# Shaping a nanobody against Leucine-responsive regulatory protein

The starting design is a nanobody (VHH) modelled against Leucine-responsive regulatory protein from Pseudomonadota, where it sits across a helix, a strand and nearby loops. The structures here are computed rather than measured, as is every judgement of whether a swap strengthens, weakens or preserves binding.

Target sequence: MMSIDEVDRKLLARLKIDGRASVTTLSGVLGLARGTVQSRLTRLIEARVIKRFTVELNAPEAHDLVCAVMMIEVRGNTANSVQKALQRMPEITSLHRTCGVWDLVVEIETTNLVEFDGILARIRELPGVSNSETCPLLRQIG

Starting nanobody: EVQLVESGGGLVQAGGSLRLSCVASGIDIEKYLMAWYRQPPGNERDWVATILLDRIEYADSVKGRFTVSRDNAKNTLYLQMNSLEPEDTATYYCWDDQRGIWGQGTLVTVSS

Folding the sequences together gives this model.
Amino acid sequence: MMSIDEVDRKLLARLKIDGRASVTTLSGVLGLARGTVQSRLTRLIEARVIKRFTVELNAPEAHDLVCAVMMIEVRGNTANSVQKALQRMPEITSLHRTCGVWDLVVEIETTNLVEFDGILARIRELPGVSNSETCPLLRQIG
Amino acid sequence: EVQLVESGGGLVQAGGSLRLSCVASGIDIEKYLMAWYRQPPGNERDWVATILLDRIEYADSVKGRFTVSRDNAKNTLYLQMNSLEPEDTATYYCWDDQRGIWGQGTLVTVSS
């Protein structure tokens, strides 16, 4: 297992703010030699601690997306089969097991309301799903 | 407990208009993902329209003829149906898409 130390954590935290920060900028902000920053970055990428770099878009480009969190209750020992079916659905961007009344929590993203209605119906029709509640995510505040 | 009660269905001649109502209790309709569906005689339920806040989407077969609106003070969802055709004959259902709850339905019959 790759372990990360406090220097790695500070480097990663800065990259979460500015993924295009240069080695020079990171070196200055963190008080580290440029060679150290570069070797740490290379190691974090090669070990897949950094999975990928991506972009976050402003609201206008995401205006038509329908995003939601759905809590799912499953009967008895069907969680594994329901989980496998959910993993095959590209509209599901995140899947977690949880505890309490609900067994699974998913994040859903679609491009319109008709696709959204369709994915909710497909999830509810999966064998083993006994209850669900969907919370559409409206305006992002933070 | 959530309850949805549709009304306003009836017999209308082709080209006519009707307004359906769905009165909700147990939820605040403004905050919920709501939809209209219809079930033609002998067929399965078809999607008609969905509303979330101010975003509304319609099935292609009803665009330009049907309008969804709501009155938050009355906790009521409406479906205004204009230029009705015999193919619009169906039982119309209000649907709480967040919890998967149907209303009881109201029958619309369009005669030629």
């Amino acid at each position: 297992m790759m372990s990360i130390d406090e220097v790695d954590r500070k480097l990663l935290a800065r990259l979460k703010i500015d993924g295009r920060a240069s080695v020079t900028t990171l070196s200055g902000v963190l008080g580290l030699a440029r060679g150290t920053v570069q070797s740490r970055l290379t190691r974090l990428i090669e070990a897949r601690v950094i999975k990928r770099f991506t972009v976050e878009l402003n609201a206008p480009e995401a205006h038509d997306l329908v995003c939601a969190v759905m809590m799912i209750e499953v009967r008895g020992n069907t969680a594994n089969s329901v989980q496998k079916a959910l993993q095959r659905m590209p509209e599901i961007t995140s899947l977690h097991r949880t505890c309490g009344v609900w067994d699974l929590v998913v994040e859903i993203e679609t491009t319109n309301l008709v696709e959204f209605d369709g994915i909710l119906a497909r999830i509810r029709e999966l064998p083993g799903v006994s209850n669900s509640e969907t919370c559409p995510l409206l305006r992002q505040i933070g | 407990e959530v309850q949805l009660v549709e009304s306003g269905g009836g017999l209308v001649q082709a080209g006519g208009s009707l307004r359906l109502s769905c009165v909700a209790s147990g939820i605040d309709i403004e905050k919920y993902l709501m939809a209209w569906y219809r079930q033609p005689p002998g067929n399965e339920r078809d999607w008609v329209a969905t509303i979330l806040l101010d975003r509304i989407e319609y099935a292609d077969s009803v665009k330009g003829r049907f309008t969804v609106s709501r009155d938050n003070a009355k906790n009521t969802l409406y479906l205004q149906m204009n230029s009705l055709e015999p193919e619009d004959t169906a039982t119309y259902y209000c649907w709480d898409d967040q919890r998967g709850i149907w209303g009881q339905g109201t029958l619309v019959t369009v005669s030629s």

Residues are numbered sequentially along each chain, without an antibody numbering scheme.

On the target's helix, the nanobody's Leu33 rests against Phe116, Trp47 against Val114 and Thr50 against Leu113, and Trp47 and Thr50 hydrogen-bond to Asp117. In CDR2, Leu52 and Leu53 cover the target's Pro136 and Leu138, while Arg55 and Glu57 bond to its backbone. In CDR3, Gln98 holds the target's Thr134, and Asp97 and Arg99 form salt bridges with its Arg124 and Glu133, respectively.

Each variant is built from and compared with the baseline, the best design so far.

## 1. T50G

What happens when Thr50 in CDR2 loses its side chain?

Result: T50G is predicted to boost binding and becomes the baseline. Threonine packed against the target's Leu113 and Asp117 and hydrogen-bonded to the latter, whereas glycine only grazes Leu113. However, the nanobody's Leu33 and Trp47 now pack on Leu113, and its Tyr37 bonds to Asp117. The vacated space probably lets the helix settle against these neighbours.

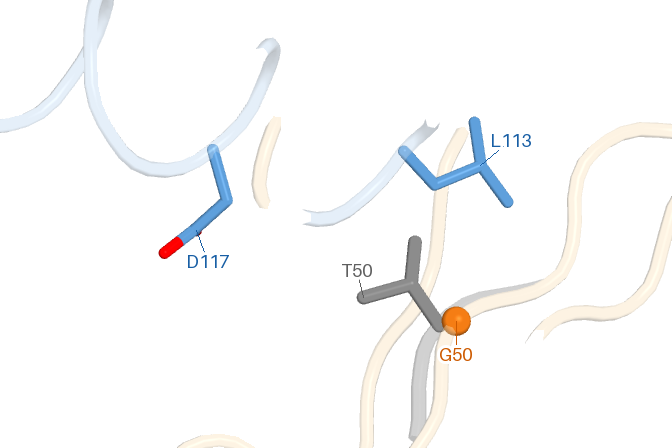
T50G beside the target's Leu113 and Asp117, with the old side chain gray, the new one orange and target residues blue. Throughout, dashed lines are the polar contacts of just the one model drawn; the text goes by what most predictions agree on, which may be fewer bonds.

## 2. D97M

How does methionine compare with aspartate at position 97 in CDR3?

Result: D97M is a better predicted binder and is carried forward. Asp97 formed a salt bridge with the target's Arg124 but also lay against the like-charged Asp117. Methionine keeps the packing on Asp117 and the backbone hydrogen bond to Arg124, and the nanobody's Leu33 gains contact with the target's Pro136. Relief from repulsion seems to outweigh the lost salt bridge.

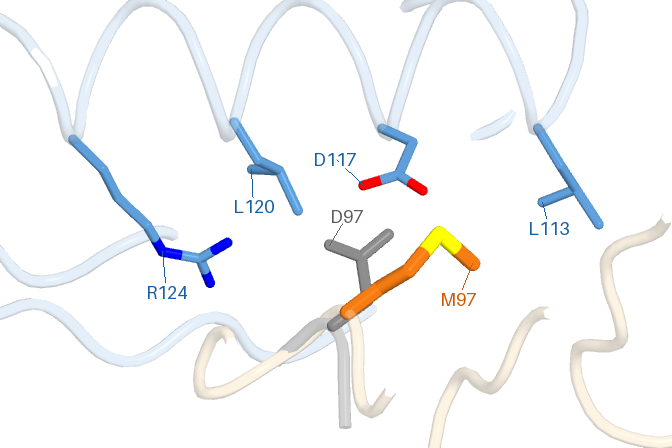
D97M with the target's Leu113, Asp117, Leu120 and Arg124.

## 3. L52V/L53F/R99G

What follows from reshaping two CDR2 leucines while replacing Arg99 in CDR3 with glycine?

Result: Together the swaps are predicted to improve binding, and all join the baseline. Position 52 keeps the target's Pro136 and trades Leu138 for Leu113, while Phe53 covers Leu138 as leucine did. The nanobody's Arg55 adds packing on Val66 and Leu113. Gly99 gives up the salt bridge to Glu133, and Gln98 loses some contact with the strand. A closer hydrophobic fit may explain the gain, but no single swap can be credited.

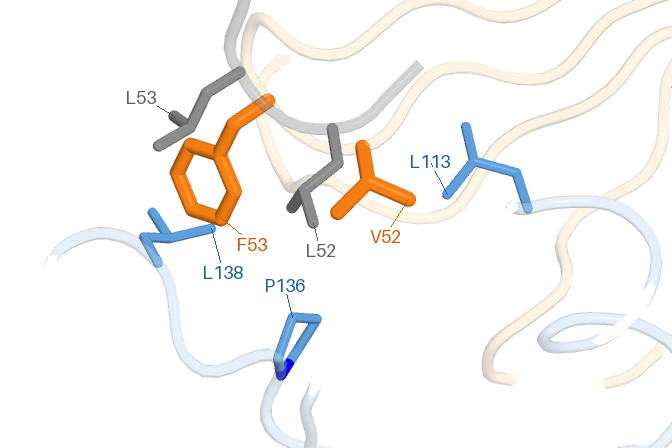
L52V/L53F with the target's Leu113, Pro136 and Leu138.

## 4. Y32G

Does it matter if Tyr32 in CDR1 becomes glycine?

Result: Y32G is predicted to boost binding and is kept. Neither residue makes steady contact with the target, so the contacts do not explain this. An effect on the loop that carries Leu33 is possible.

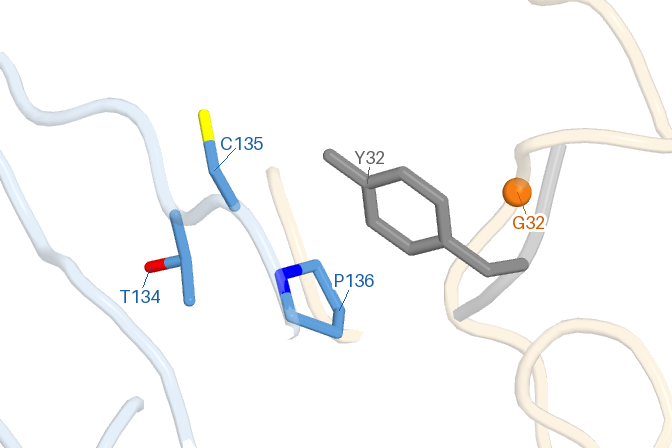
Y32G with the target's Thr134, Cys135 and Pro136.

## 5. G50T

How does the design respond if threonine returns to position 50?

Result: G50T is predicted to impair binding severely, so glycine stays. Gly50 just brushes the target's Leu113, and with threonine the complex cannot be modelled reliably. The starting design accommodated this same residue, which suggests that the revised interface depends on the space being empty.

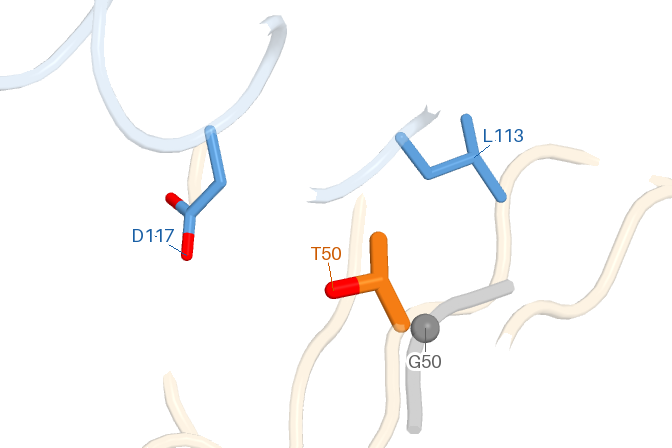
G50T with the target's Leu113 and Asp117.

## 6. G50S

What about serine at the same position?

Result: G50S is a poorer predicted binder and is dropped. Serine packs on the target's Leu113 where glycine hardly reached it, but the nanobody's Trp47 loses its contact there. A small polar group is probably a weak substitute for an aromatic ring against leucine.

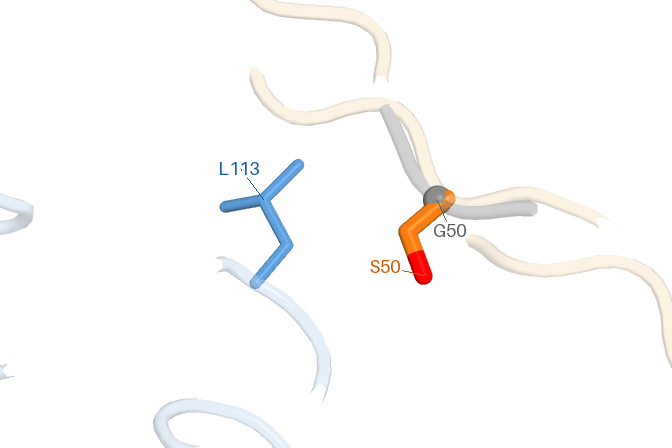
G50S with the target's Leu113.

## 7. L33D

What does aspartate do in place of Leu33 in CDR1?

Result: Predicted binding is greatly diminished, and L33D is set aside. Leucine packs against the target's Thr134 and Pro136, while the aspartate variant has no dependable modelled placement. Burying a charge on this largely nonpolar surface would likely cost both packing and contact with water.

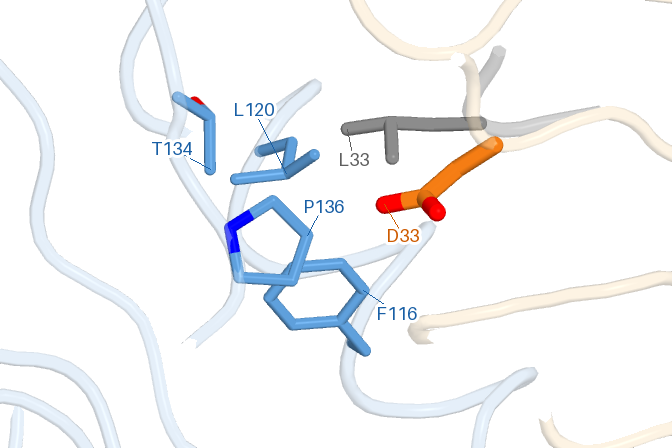
L33D, laid onto the baseline's pose, with the target's Phe116, Leu120, Thr134 and Pro136.

## 8. A35L

How does enlarging Ala35 in CDR1 to leucine affect the design?

Result: A35L is a much poorer predicted binder and is not kept. Alanine only grazes the target's Asp117. Leucine packs against it, but the nanobody's Leu33 loses Thr134 and its Trp47 loses Leu113. The added bulk appears to prop the surfaces apart while offering the carboxylate no polar partner.

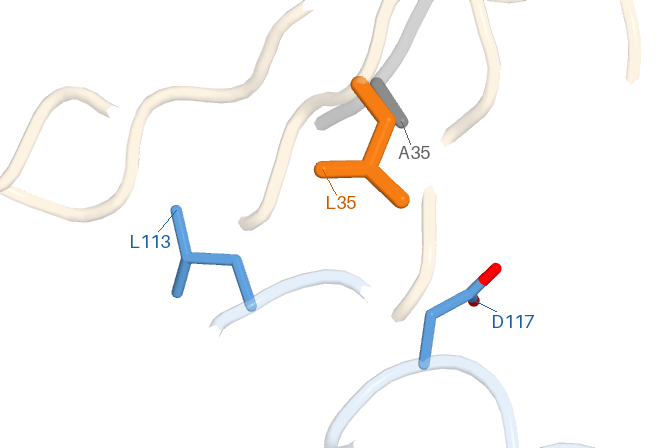
A35L with the target's Leu113 and Asp117.

## 9. G100S

What changes when Gly100 in CDR3 becomes serine?

Result: Predicted binding is essentially unchanged, and the baseline stands. Glycine brushes the target's Arg124, and serine makes no lasting contact. The nanobody's Trp47 gains packing and a hydrogen bond with Asp117, while its Gln98 slips off Glu133. Position 100 seems peripheral enough to accept either small residue.

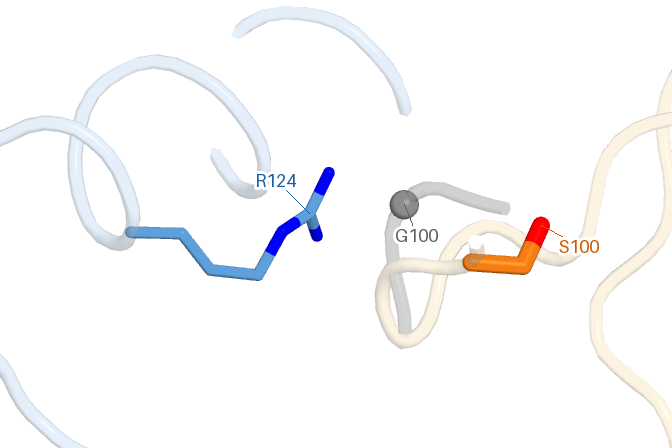
G100S with the target's Arg124.

## 10. G50N

How does asparagine fare at position 50 in CDR2?

Result: G50N is predicted to diminish binding sharply and is discarded. Glycine's light touch on the target's Leu113 gives way to a complex too uncertain to read contacts from. An amide could in principle bond to Asp117, but there is probably too little room for it.

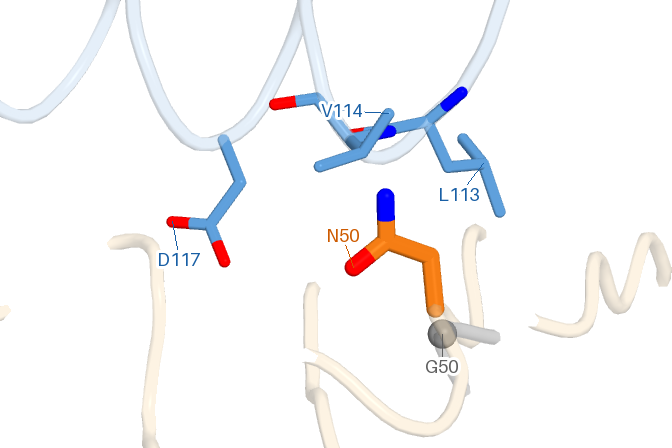
G50N, laid onto the baseline's pose, with the target's Leu113, Val114 and Asp117.

## 11. G50T/F53M/M97S

What if threonine at 50 is combined with methionine at 53 and serine at 97?

Result: The combination is a far poorer predicted binder, and none of it is kept. In the baseline, Gly50 grazes the target's Leu113, Phe53 covers Leu138, and Met97 contacts Asp117 and Arg124. The variant has no reliable placement. G50T alone had a similar effect, so the other swaps cannot be judged.

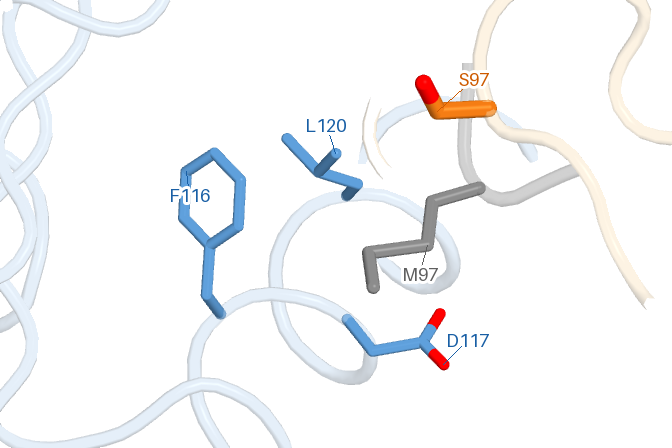
M97S, laid onto the baseline's pose, with the target's Phe116, Asp117 and Leu120.

## 12. G99I

What is the effect of isoleucine at position 99 in CDR3?

Result: G99I is predicted to impair binding, so Gly99 remains. Glycine skims the target's Arg124, whereas isoleucine packs on Glu133. The nanobody's Gln98 loses its hold on Glu133 and Thr134, bonding to Arg124 through its backbone instead. Trp47 and Met97 add helix contacts, but these apparently do not compensate for a branched side chain displacing its neighbour from the strand.

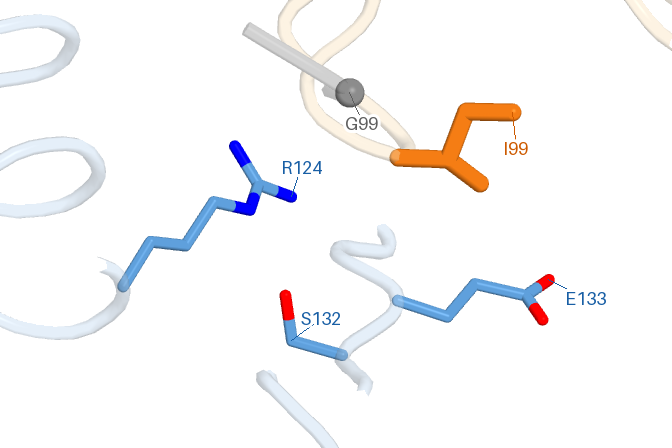
G99I with the target's Arg124, Ser132 and Glu133.

## 13. L33G

What happens if Leu33 is trimmed to glycine?

Result: The swap is predicted to diminish binding greatly and is dropped. Packing on the target's Thr134 and Pro136 disappears. The nanobody's Gln98 also loses Thr134, and its Trp95 loses a hydrogen bond to Asp117, although some new helix contacts form. Since glycine and aspartate both fare badly, leucine's nonpolar bulk probably matters in itself.

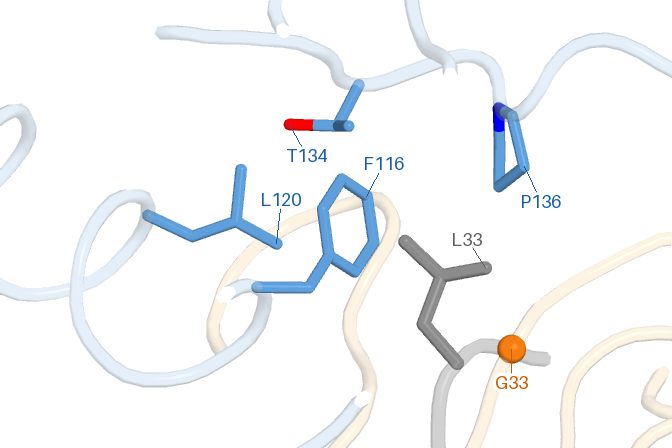
L33G with the target's Phe116, Leu120, Thr134 and Pro136.

## 14. G50L

How does a hydrophobic leucine perform at position 50?

Result: G50L is a much poorer predicted binder and leaves the baseline unchanged. Leucine packs on the target's Leu113, Val114 and Asp117, well beyond glycine's reach. Yet the nanobody's Trp47 and Arg55 both lose Leu113, and Arg55 also loses Val66. New contacts from Leu33, Met97 and Gln98 do not make up for this. With polar and nonpolar replacements all trailing glycine, size is the likely obstacle.

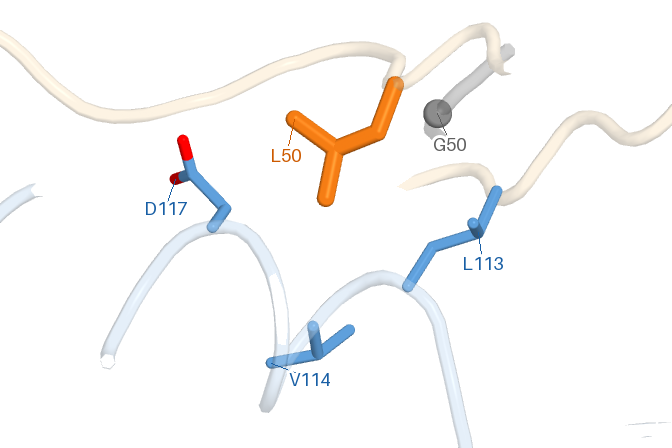
G50L with the target's Leu113, Val114 and Asp117.

## 15. G99D

What does a negative charge do at position 99?

Result: G99D is predicted to leave binding about the same and is not adopted. Like glycine, aspartate scarcely reaches the target's Arg124, and it forms no salt bridge. Unlike isoleucine, it leaves Gln98's contacts intact, perhaps because it stays out in the solvent.

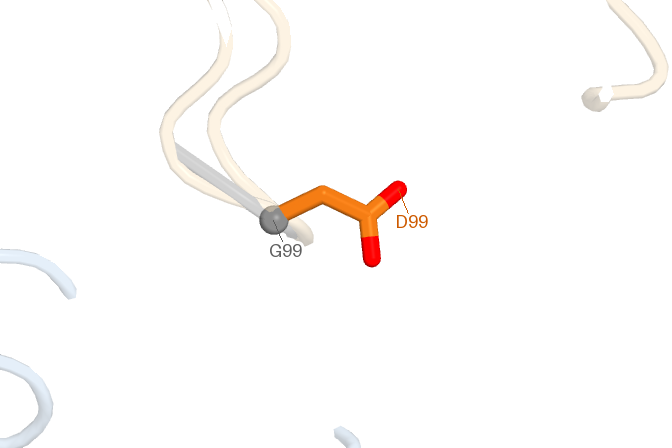
G99D, with no target residue close enough to be drawn.

## 16. I51Y/E57Y/Q98N

What comes of tyrosines at 51 and 57 in CDR2, together with asparagine at 98 in CDR3?

Result: The set is predicted to impair binding heavily and is not kept. Position 51 only brushes the target's Leu113, before and after. Tyr57 still packs on Leu113 but lacks glutamate's bond to its backbone and contact with Asn112. Asn98 keeps Thr134, loses Glu133 and gains a backbone bond to Arg124. The nanobody's Arg55 shifts its backbone bond from Asp64 to His63 and leaves Val66 and Leu113. A disturbed CDR2 is a plausible cause, though no swap is isolated.

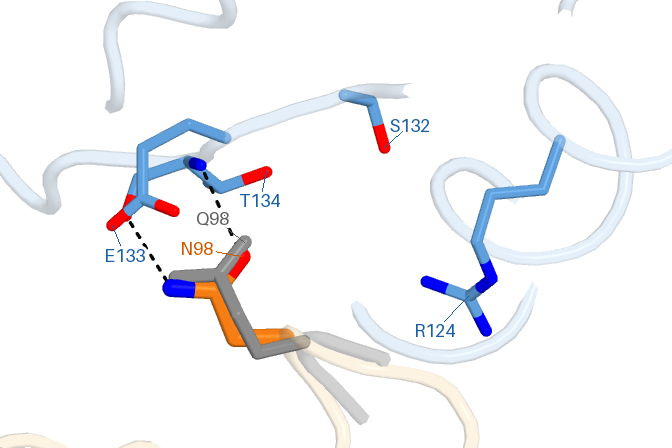
Q98N with the target's Arg124, Ser132, Glu133 and Thr134.

## The best design

The best design comes from variant 4 and carries Y32G/T50G/L52V/L53F/D97M/R99G. It is a far better predicted binder than the start, and its interface is modelled with confidence.

Final nanobody: EVQLVESGGGLVQAGGSLRLSCVASGIDIEKGLMAWYRQPPGNERDWVAGIVFDRIEYADSVKGRFTVSRDNAKNTLYLQMNSLEPEDTATYYCWDMQGGIWGQGTLVTVSS

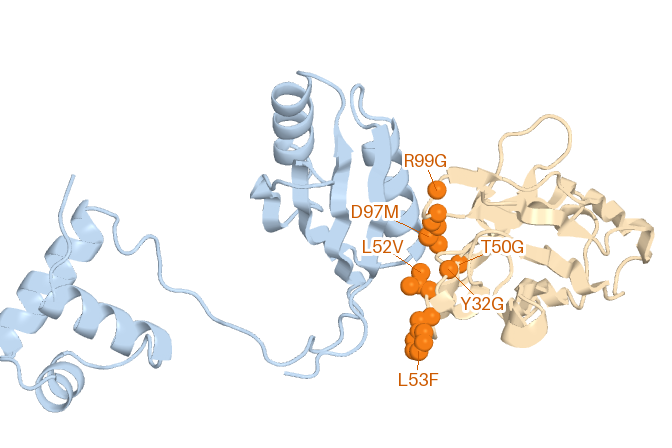
The whole final complex, with the target pale blue, the nanobody pale orange and side chains that differ from the start as orange spheres.

## What this target wants from a binder

The predictions favor nonpolar cover for the target's hydrophobic patches. The nanobody's Leu33 sits on Thr134 and Pro136, Trp47 on Leu113 and Val114, Val52 on Leu113 and Pro136, and Phe53 on Leu138. Of these, Leu33 has the most direct support.

They also favor room for the target's helix, with glycine at nanobody position 50 and a small residue such as alanine at 35. The target's Asp117 takes hydrogen bonds from Tyr37 and Trp95, and is better matched by a neutral methionine at 97 than by aspartate.

Polar side chains secure the edges in the model: Arg55 bonds to the backbone of the target's Asp64, Leu65 and Thr111, Glu57 to that of Leu113, and Gln98 to that of Thr134. None was swapped alone, so their individual worth is uncertain. Glycine is preferred to tyrosine at 32, while 99 accepts glycine or aspartate and 100 glycine or serine.

The predictions argue against adding bulk at 35 or 50, removing or charging the side chain at 33, placing an acid at 97, and crowding Gln98 with isoleucine at 99. Here, a new contact is often a poor trade when it displaces those of its neighbours.